# Fitting a minibinder to a DUF7344 protein from Natronorubrum

A lone histidine stands out in the binding site of our target, a DUF7344 domain-containing protein from Natronorubrum. It belongs to a largely helical surface that mixes charged and nonpolar side chains, and facing it is a 78-residue minibinder.

Target sequence: MDDAQPLQSTTVDELLTVLANHRCRRILWYFRESSTTVASVDDLVRALSDYTSEDESQLVVQLHHSALPRLDELGVLEYDSRSRTVRYWGNSAVESMMDAIAATIPQAVEA

Starting binder: SSSSSKEELIKEKLKMIKKFFKKIDRILKKFGAKDPEEIRRKFFISFAKDAAEVLKKNGIKMSLKEMLKLLEEFLKER

Co-folded model of the target and the binder:
Amino acid sequence: MDDAQPLQSTTVDELLTVLANHRCRRILWYFRESSTTVASVDDLVRALSDYTSEDESQLVVQLHHSALPRLDELGVLEYDSRSRTVRYWGNSAVESMMDAIAATIPQAVEA
Amino acid sequence: SSSSSKEELIKEKLKMIKKFFKKIDRILKKFGAKDPEEIRRKFFISFAKDAAEVLKKNGIKMSLKEMLKLLEEFLKER
């Protein structure tokens, strides 16, 4: 008599897909490890610069145009593109997914 | 031990990626992925892009297509 699968399956796929991107994983690790809820794009650029070959200006472009808008669209975090401010209040689904991924791929190895 | 060994860093990254792909089906099932093959493909492409960027920074030219083939063969071998 159950007539449908949960609609959350579609949302799950989008969350898992964005977590394929190492920049997105590193953004979320930044908030989890620092216990901060607010960061500027510049804060995130400094945190991510050790893990990428991109220079800082390229990293700003990637975060501003791709990673942060996508995470915002999915409701994982809030991104105000005008002020370049990111707010992360926690997301238990994403954090559970990150834990499963991290058990296999240590964050320090991925650039 | 040589900290400048690019091959050692790349091998370590590939080993960790292989470990993930041995478990990816379990992860996708645990969270109820609706299209697990598409998600696996997105992870594969993302890891290939990241690996290619690491190689480029270390002076090793390799296209995304070549990196995808290398990762596919590496995942199959071991």

All structures here, and all judgments that binding rises, falls or holds, are computed rather than measured.

At the start, the binder's first helix lies along the target between S96 and P106, its loop meets target D13, and its second helix reaches target H22. Mutations are always in the binder, and each variant is compared with the parent, the best design so far.

## 1. F20Y, D35E and I39M

Q: First-helix F20 touches target I101, T104 and I105, loop residue D35 hydrogen-bonds through its backbone to target D13, and second-helix I39 meets target D13 and L16. Could F20Y, D35E and I39M give a tighter hold?

A: No, the predicted hold is looser, so the parent stays. E35 keeps the backbone bond, but Y20 trades target I101 for P106, and M39 leaves target L16. Poorer nonpolar packing may be responsible, though no mutation is isolated.

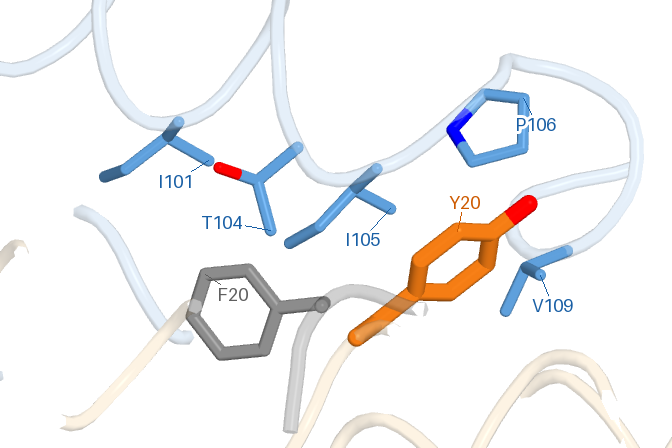
F20Y, with the old side chain gray, the new one orange, and target I101, T104, I105 and P106 blue. The close-ups each come from a single predicted structure, whose polar contacts are dashed; some don't hold up in repeat predictions, and the text doesn't count them.

## 2. F21L

Q: First-helix F21 has no steady contact with the target. Would you expect F21L to loosen the hold?

A: No, it is predicted to tighten it, and this variant becomes the parent. L21 also stays off the target, but binder F20 moves from target I101 to P106, while binder I24 and I27 gain target I105 and I101 respectively. The benefit is presumably indirect, through how the helix settles.

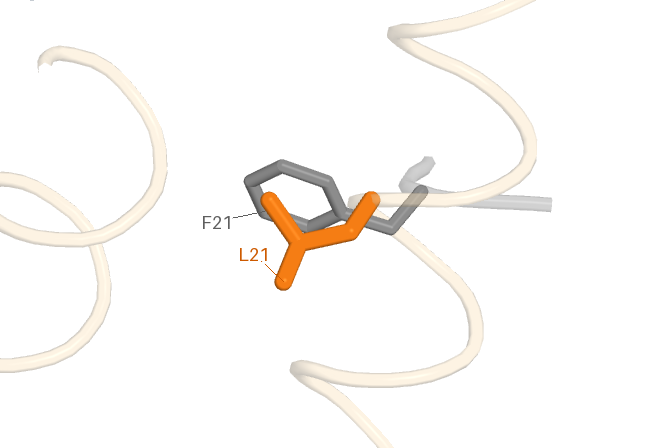
F21L, with no target residue near enough to draw.

## 3. F43V

Q: Second-helix F43 rests against target L19, A20 and I101. Is binding lost with F43V?

A: Yes, predicted binding declines sharply, and F43 stays. No reliable bound arrangement emerges. Valine is nonpolar too, but probably too short to fill the ring's space.

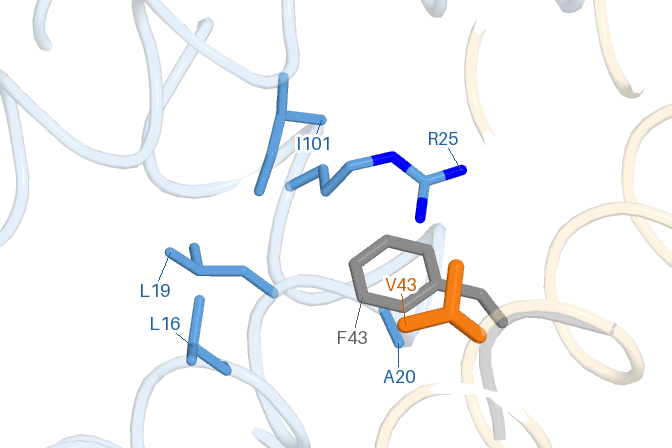
F43V beside target L16, L19, A20 and I101.

## 4. F20L, A33G and F43L

Q: Binder F20 touches target I105 and P106, loop residue A33 grazes target V12, D13 and L16, and F43 occupies its nonpolar patch. Does a variant with F20L, A33G and F43L hold on as well as before?

A: No, it is predicted to hold far less well and is dropped. Its placement is uncertain. Losing the F43 ring is a plausible cause, though the other mutations may contribute.

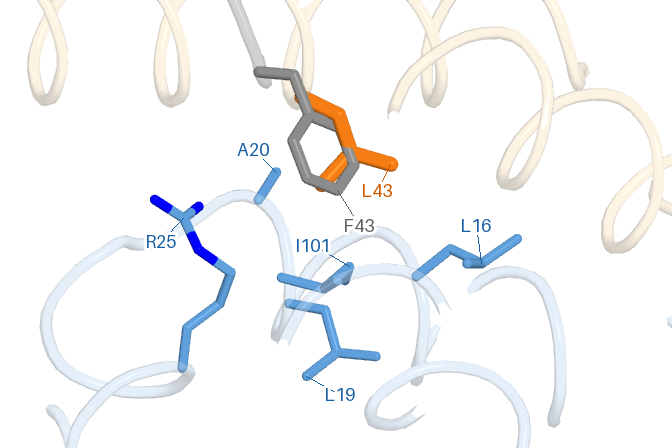
F43L among target L16, L19, A20 and I101.

## 5. F31V, K34N and V54Y

Q: First-helix F31 covers target S96, M97 and A100, loop residue K34 bonds through its backbone to target D13, and second-helix V54 touches target V109. In your opinion, do F31V, K34N and V54Y push affinity up or down?

A: Far down, by prediction, so none is kept. N34 preserves the bond, Y54 meets target A111, and V31 touches only target V12. Uncovering the patch beneath F31 may be the main cost.

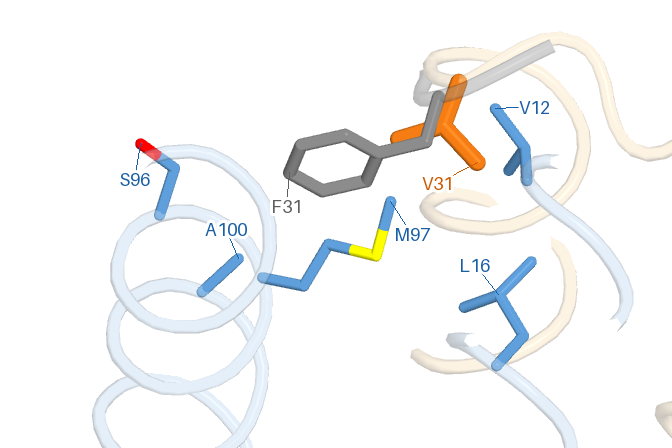
F31V with target V12, S96, M97 and A100.

## 6. F31L and D50S

Q: F31 covers that same patch, while second-helix D50 touches and hydrogen-bonds to target H22 and forms a salt bridge with target R25. Do F31L and D50S weaken binding?

A: Yes, predicted binding weakens, and the parent stays. L31 retains only target M97, and S50 merely brushes target A111. Reduced packing and the missing charge pair could both matter.

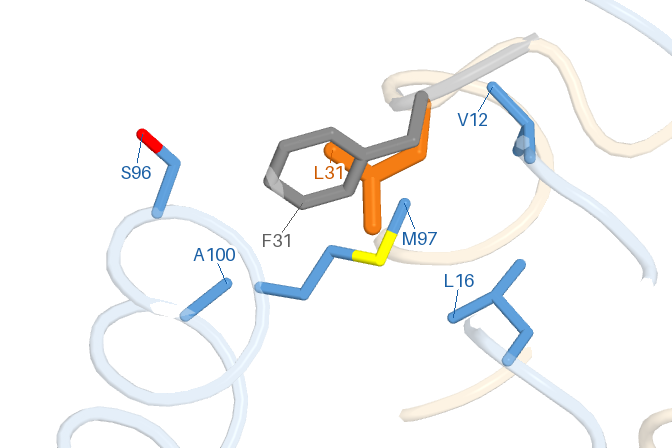
F31L near target S96, M97 and A100.

## 7. K34E, F43M and E53D

Q: Binder K34 bonds to target D13, F43 meets target L19, A20 and I101, and second-helix E53 hydrogen-bonds to target S53. Could K34E, F43M and E53D tighten the hold?

A: No, the modelled hold is much looser, and the variant is set aside. The binder shifts, with E34 keeping the backbone bond, M43 touching target L16 and A20, and the shorter D53 losing its partner. Flexible methionine may replace a flat ring poorly, but it cannot be blamed alone.

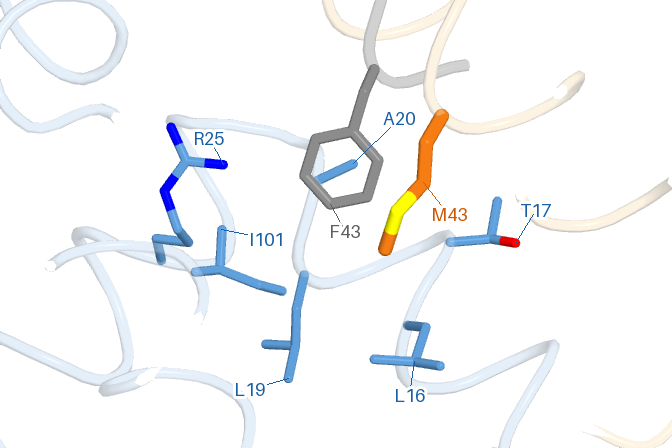
F43M beside target L16, L19, A20 and I101.

## 8. F31I, K42D and D50N

Q: Binder F31 covers target S96, M97 and A100, second-helix K42 leans on target T17, and D50 engages target H22 and R25. Would you expect F31I, K42D and D50N to loosen the hold?

A: Yes, the predicted hold loosens greatly, so the parent stays. There is no trustworthy arrangement from which to read contacts. Chemically, isoleucine lacks the ring, asparagine cannot form a salt bridge, and D42 might repel target D13.

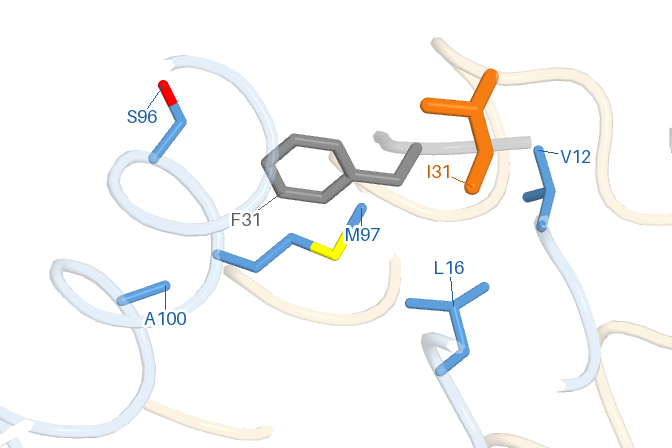
F31I facing target S96, M97 and A100.

## 9. G32L and F43L

Q: Loop residue G32 skims target V12 and D13, and F43 sits against target L19, A20 and I101. Is binding lost with G32L and F43L?

A: Yes, computed binding declines steeply, and neither is kept. The binder cannot be placed with confidence. This again fits a need for the F43 ring, although replacing glycine could also strain the loop.

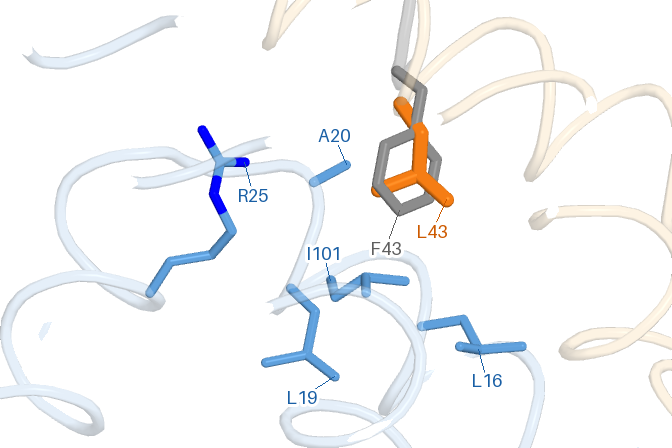
F43L near target L16, L19, A20 and I101.

## 10. L28W, F31H and D35E

Q: First-helix L28 touches target L16, F31 covers target S96, M97 and A100, and D35 bonds to target D13. Does a variant with L28W, F31H and D35E hold on as well as before?

A: No, it is expected to hold much less well and is discarded. W28 adds target I101 and E35 keeps the backbone bond, but H31 loses target A100, and binder I24 and I27 lose the contacts gained with F21L. Histidine may be too polar, or tryptophan may crowd the helix.

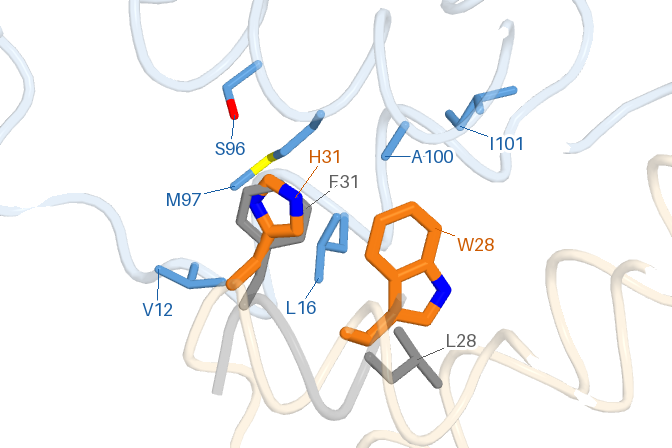
F31H and L28W with target L16, S96, M97, A100 and I101.

## 11. F20M and I39A

Q: Binder F20 lies against target I105 and P106, and I39 against target D13 and L16. Which way do you think F20M and I39A push affinity?

A: Predicted affinity goes far down, so the parent stays. The binder shifts, M20 meets target T104 instead, and A39 has no lasting contact. Both mutations remove nonpolar bulk that probably helps seat the helices.

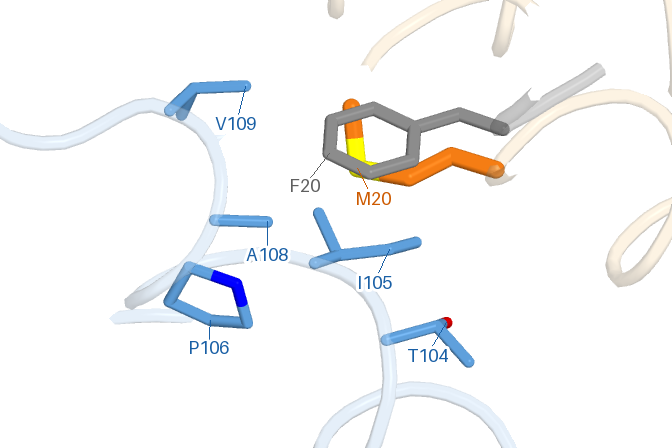
F20M beside target T104, I105 and P106.

## 12. F47Y

Q: Second-helix F47 touches target I105. Does F47Y weaken binding?

A: No, predicted binding looks about the same, and the parent is retained. Y47 still touches target I105, although binder I24 loses that contact. The ring apparently does the same job with a hydroxyl attached.

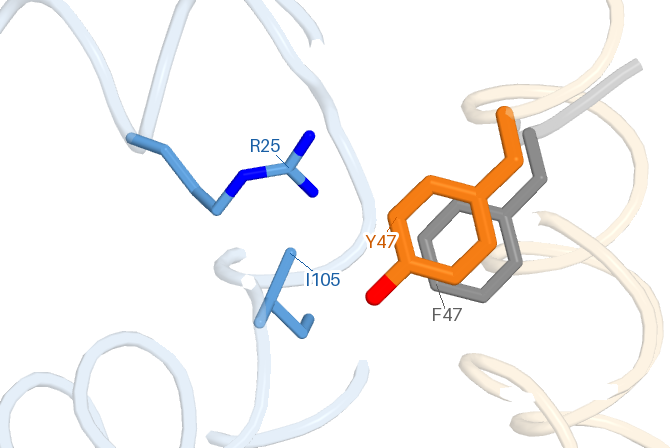
F47Y with target R25 and I105.

## 13. D35N, F47Y and D50E

Q: Binder D35 bonds through its backbone to target D13, F47 touches target I105, and D50 engages target H22 and R25. Could D35N, F47Y and D50E give a tighter hold?

A: Yes, the predicted hold is tighter, and all three enter the parent. The binder shifts. N35 adds a side-chain hydrogen bond to target D13, and Y47 bonds to the backbone of target A102. E50 gives up the hydrogen bond to target H22 but keeps the salt bridge and bonds to target T104 and the I105 backbone.

Removing a negative charge beside target D13 may help, as may glutamate's longer reach. F47Y alone is neutral, so the gain seems to need at least one of its companions.

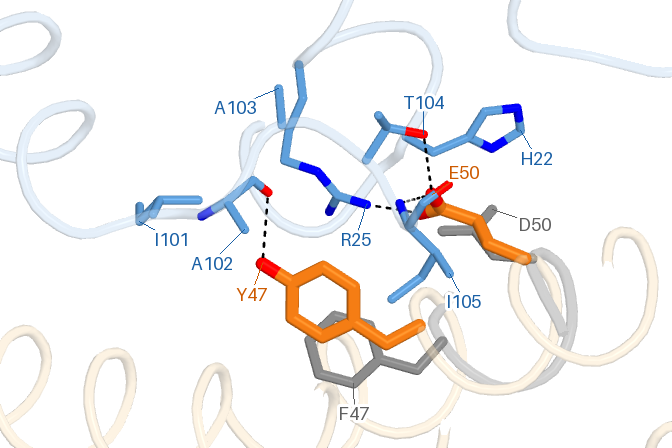
D50E and F47Y among target H22, R25, A102, T104 and I105.

## 14. K15E

Q: First-helix K15 makes no lasting target contact. Would you expect K15E to loosen the hold?

A: No, the computed hold is essentially unchanged, and K15 stays. E15 finds no target partner either, which probably explains why reversing the charge matters so little.

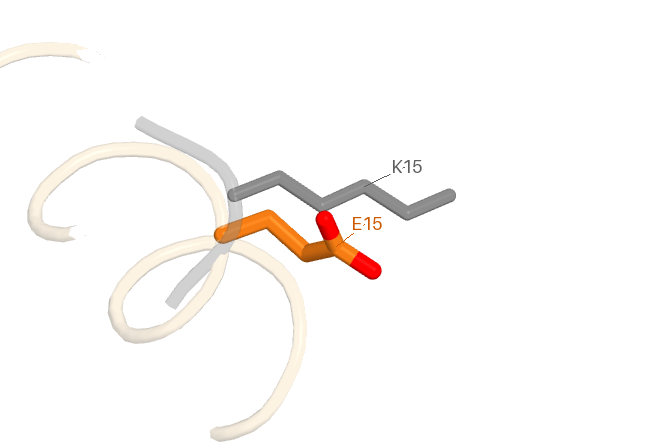
K15E, with no target residue close enough to show.

## 15. I24R

Q: First-helix I24 now rests on target I101. Is binding lost with I24R?

A: Yes, predicted binding declines, and I24 stays. R24 makes no steady contact, the binder shifts, and its L9 and K13 lose their target partners. A long, charged side chain likely suits this nonpolar spot poorly.

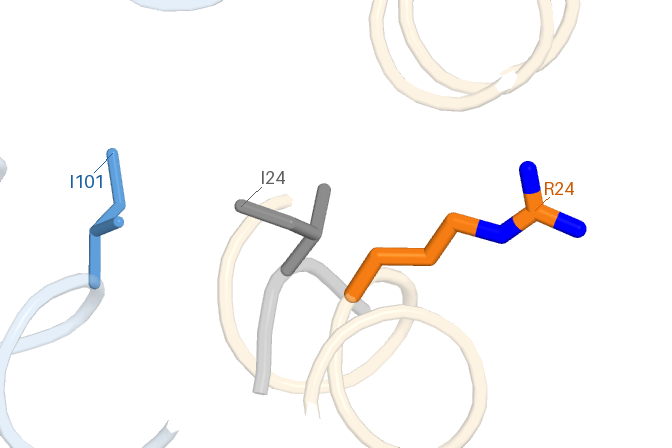
I24R beside target I101.

## 16. K23I and I27V

Q: In the first helix, K23 grazes target A100 and I27 rests against it. Does a variant with K23I and I27V hold on as well as before?

A: Yes, and it is predicted to hold even better, so both are kept. I23 meets target T104, V27 touches target A100 and I101, and binder F20 gains target T104. Compact nonpolar side chains may let the helices nest more snugly, though neither mutation is tested alone.

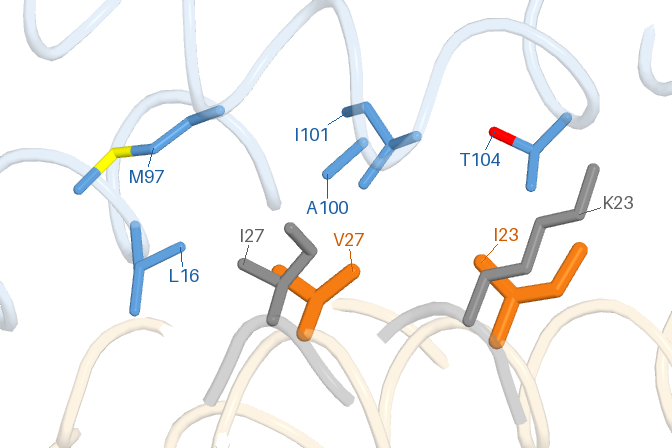
I27V and K23I with target A100, I101 and T104.

## What this target wants

The last variant is the overall best. It carries F21L, K23I, I27V, D35N, F47Y and D50E, has a confidently modelled interface, and is predicted to bind far better than the start.

Final binder: SSSSSKEELIKEKLKMIKKFLKIIDRVLKKFGAKNPEEIRRKFFISYAKEAAEVLKKNGIKMSLKEMLKLLEEFLKER

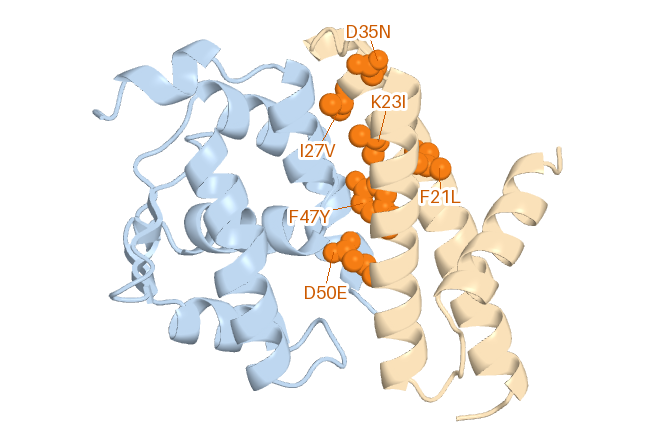
The final complex, with the target pale blue, the binder pale orange, and side chains that differ from the start as orange spheres.

The predictions favor phenylalanine at binder position 43, against target L19 and A20. Every variant replacing it fares far worse, including F43V alone. They also favor keeping F20 near target T104, F31 on target S96 and M97, and I39 on target L16, although that evidence comes from combined mutations. Along the first helix, they favor aliphatic side chains at 23, 24 and 27, and leucine at 21, away from the interface.

Around this core, the favored combination has a neutral amide at 35 for target D13, tyrosine at 47 bonding to target T104, and glutamate at 50, which finally pairs with target R25 and R26. The predictions argue against shrinking the core rings, putting arginine at 24 and, less certainly, removing the negative charge at 50.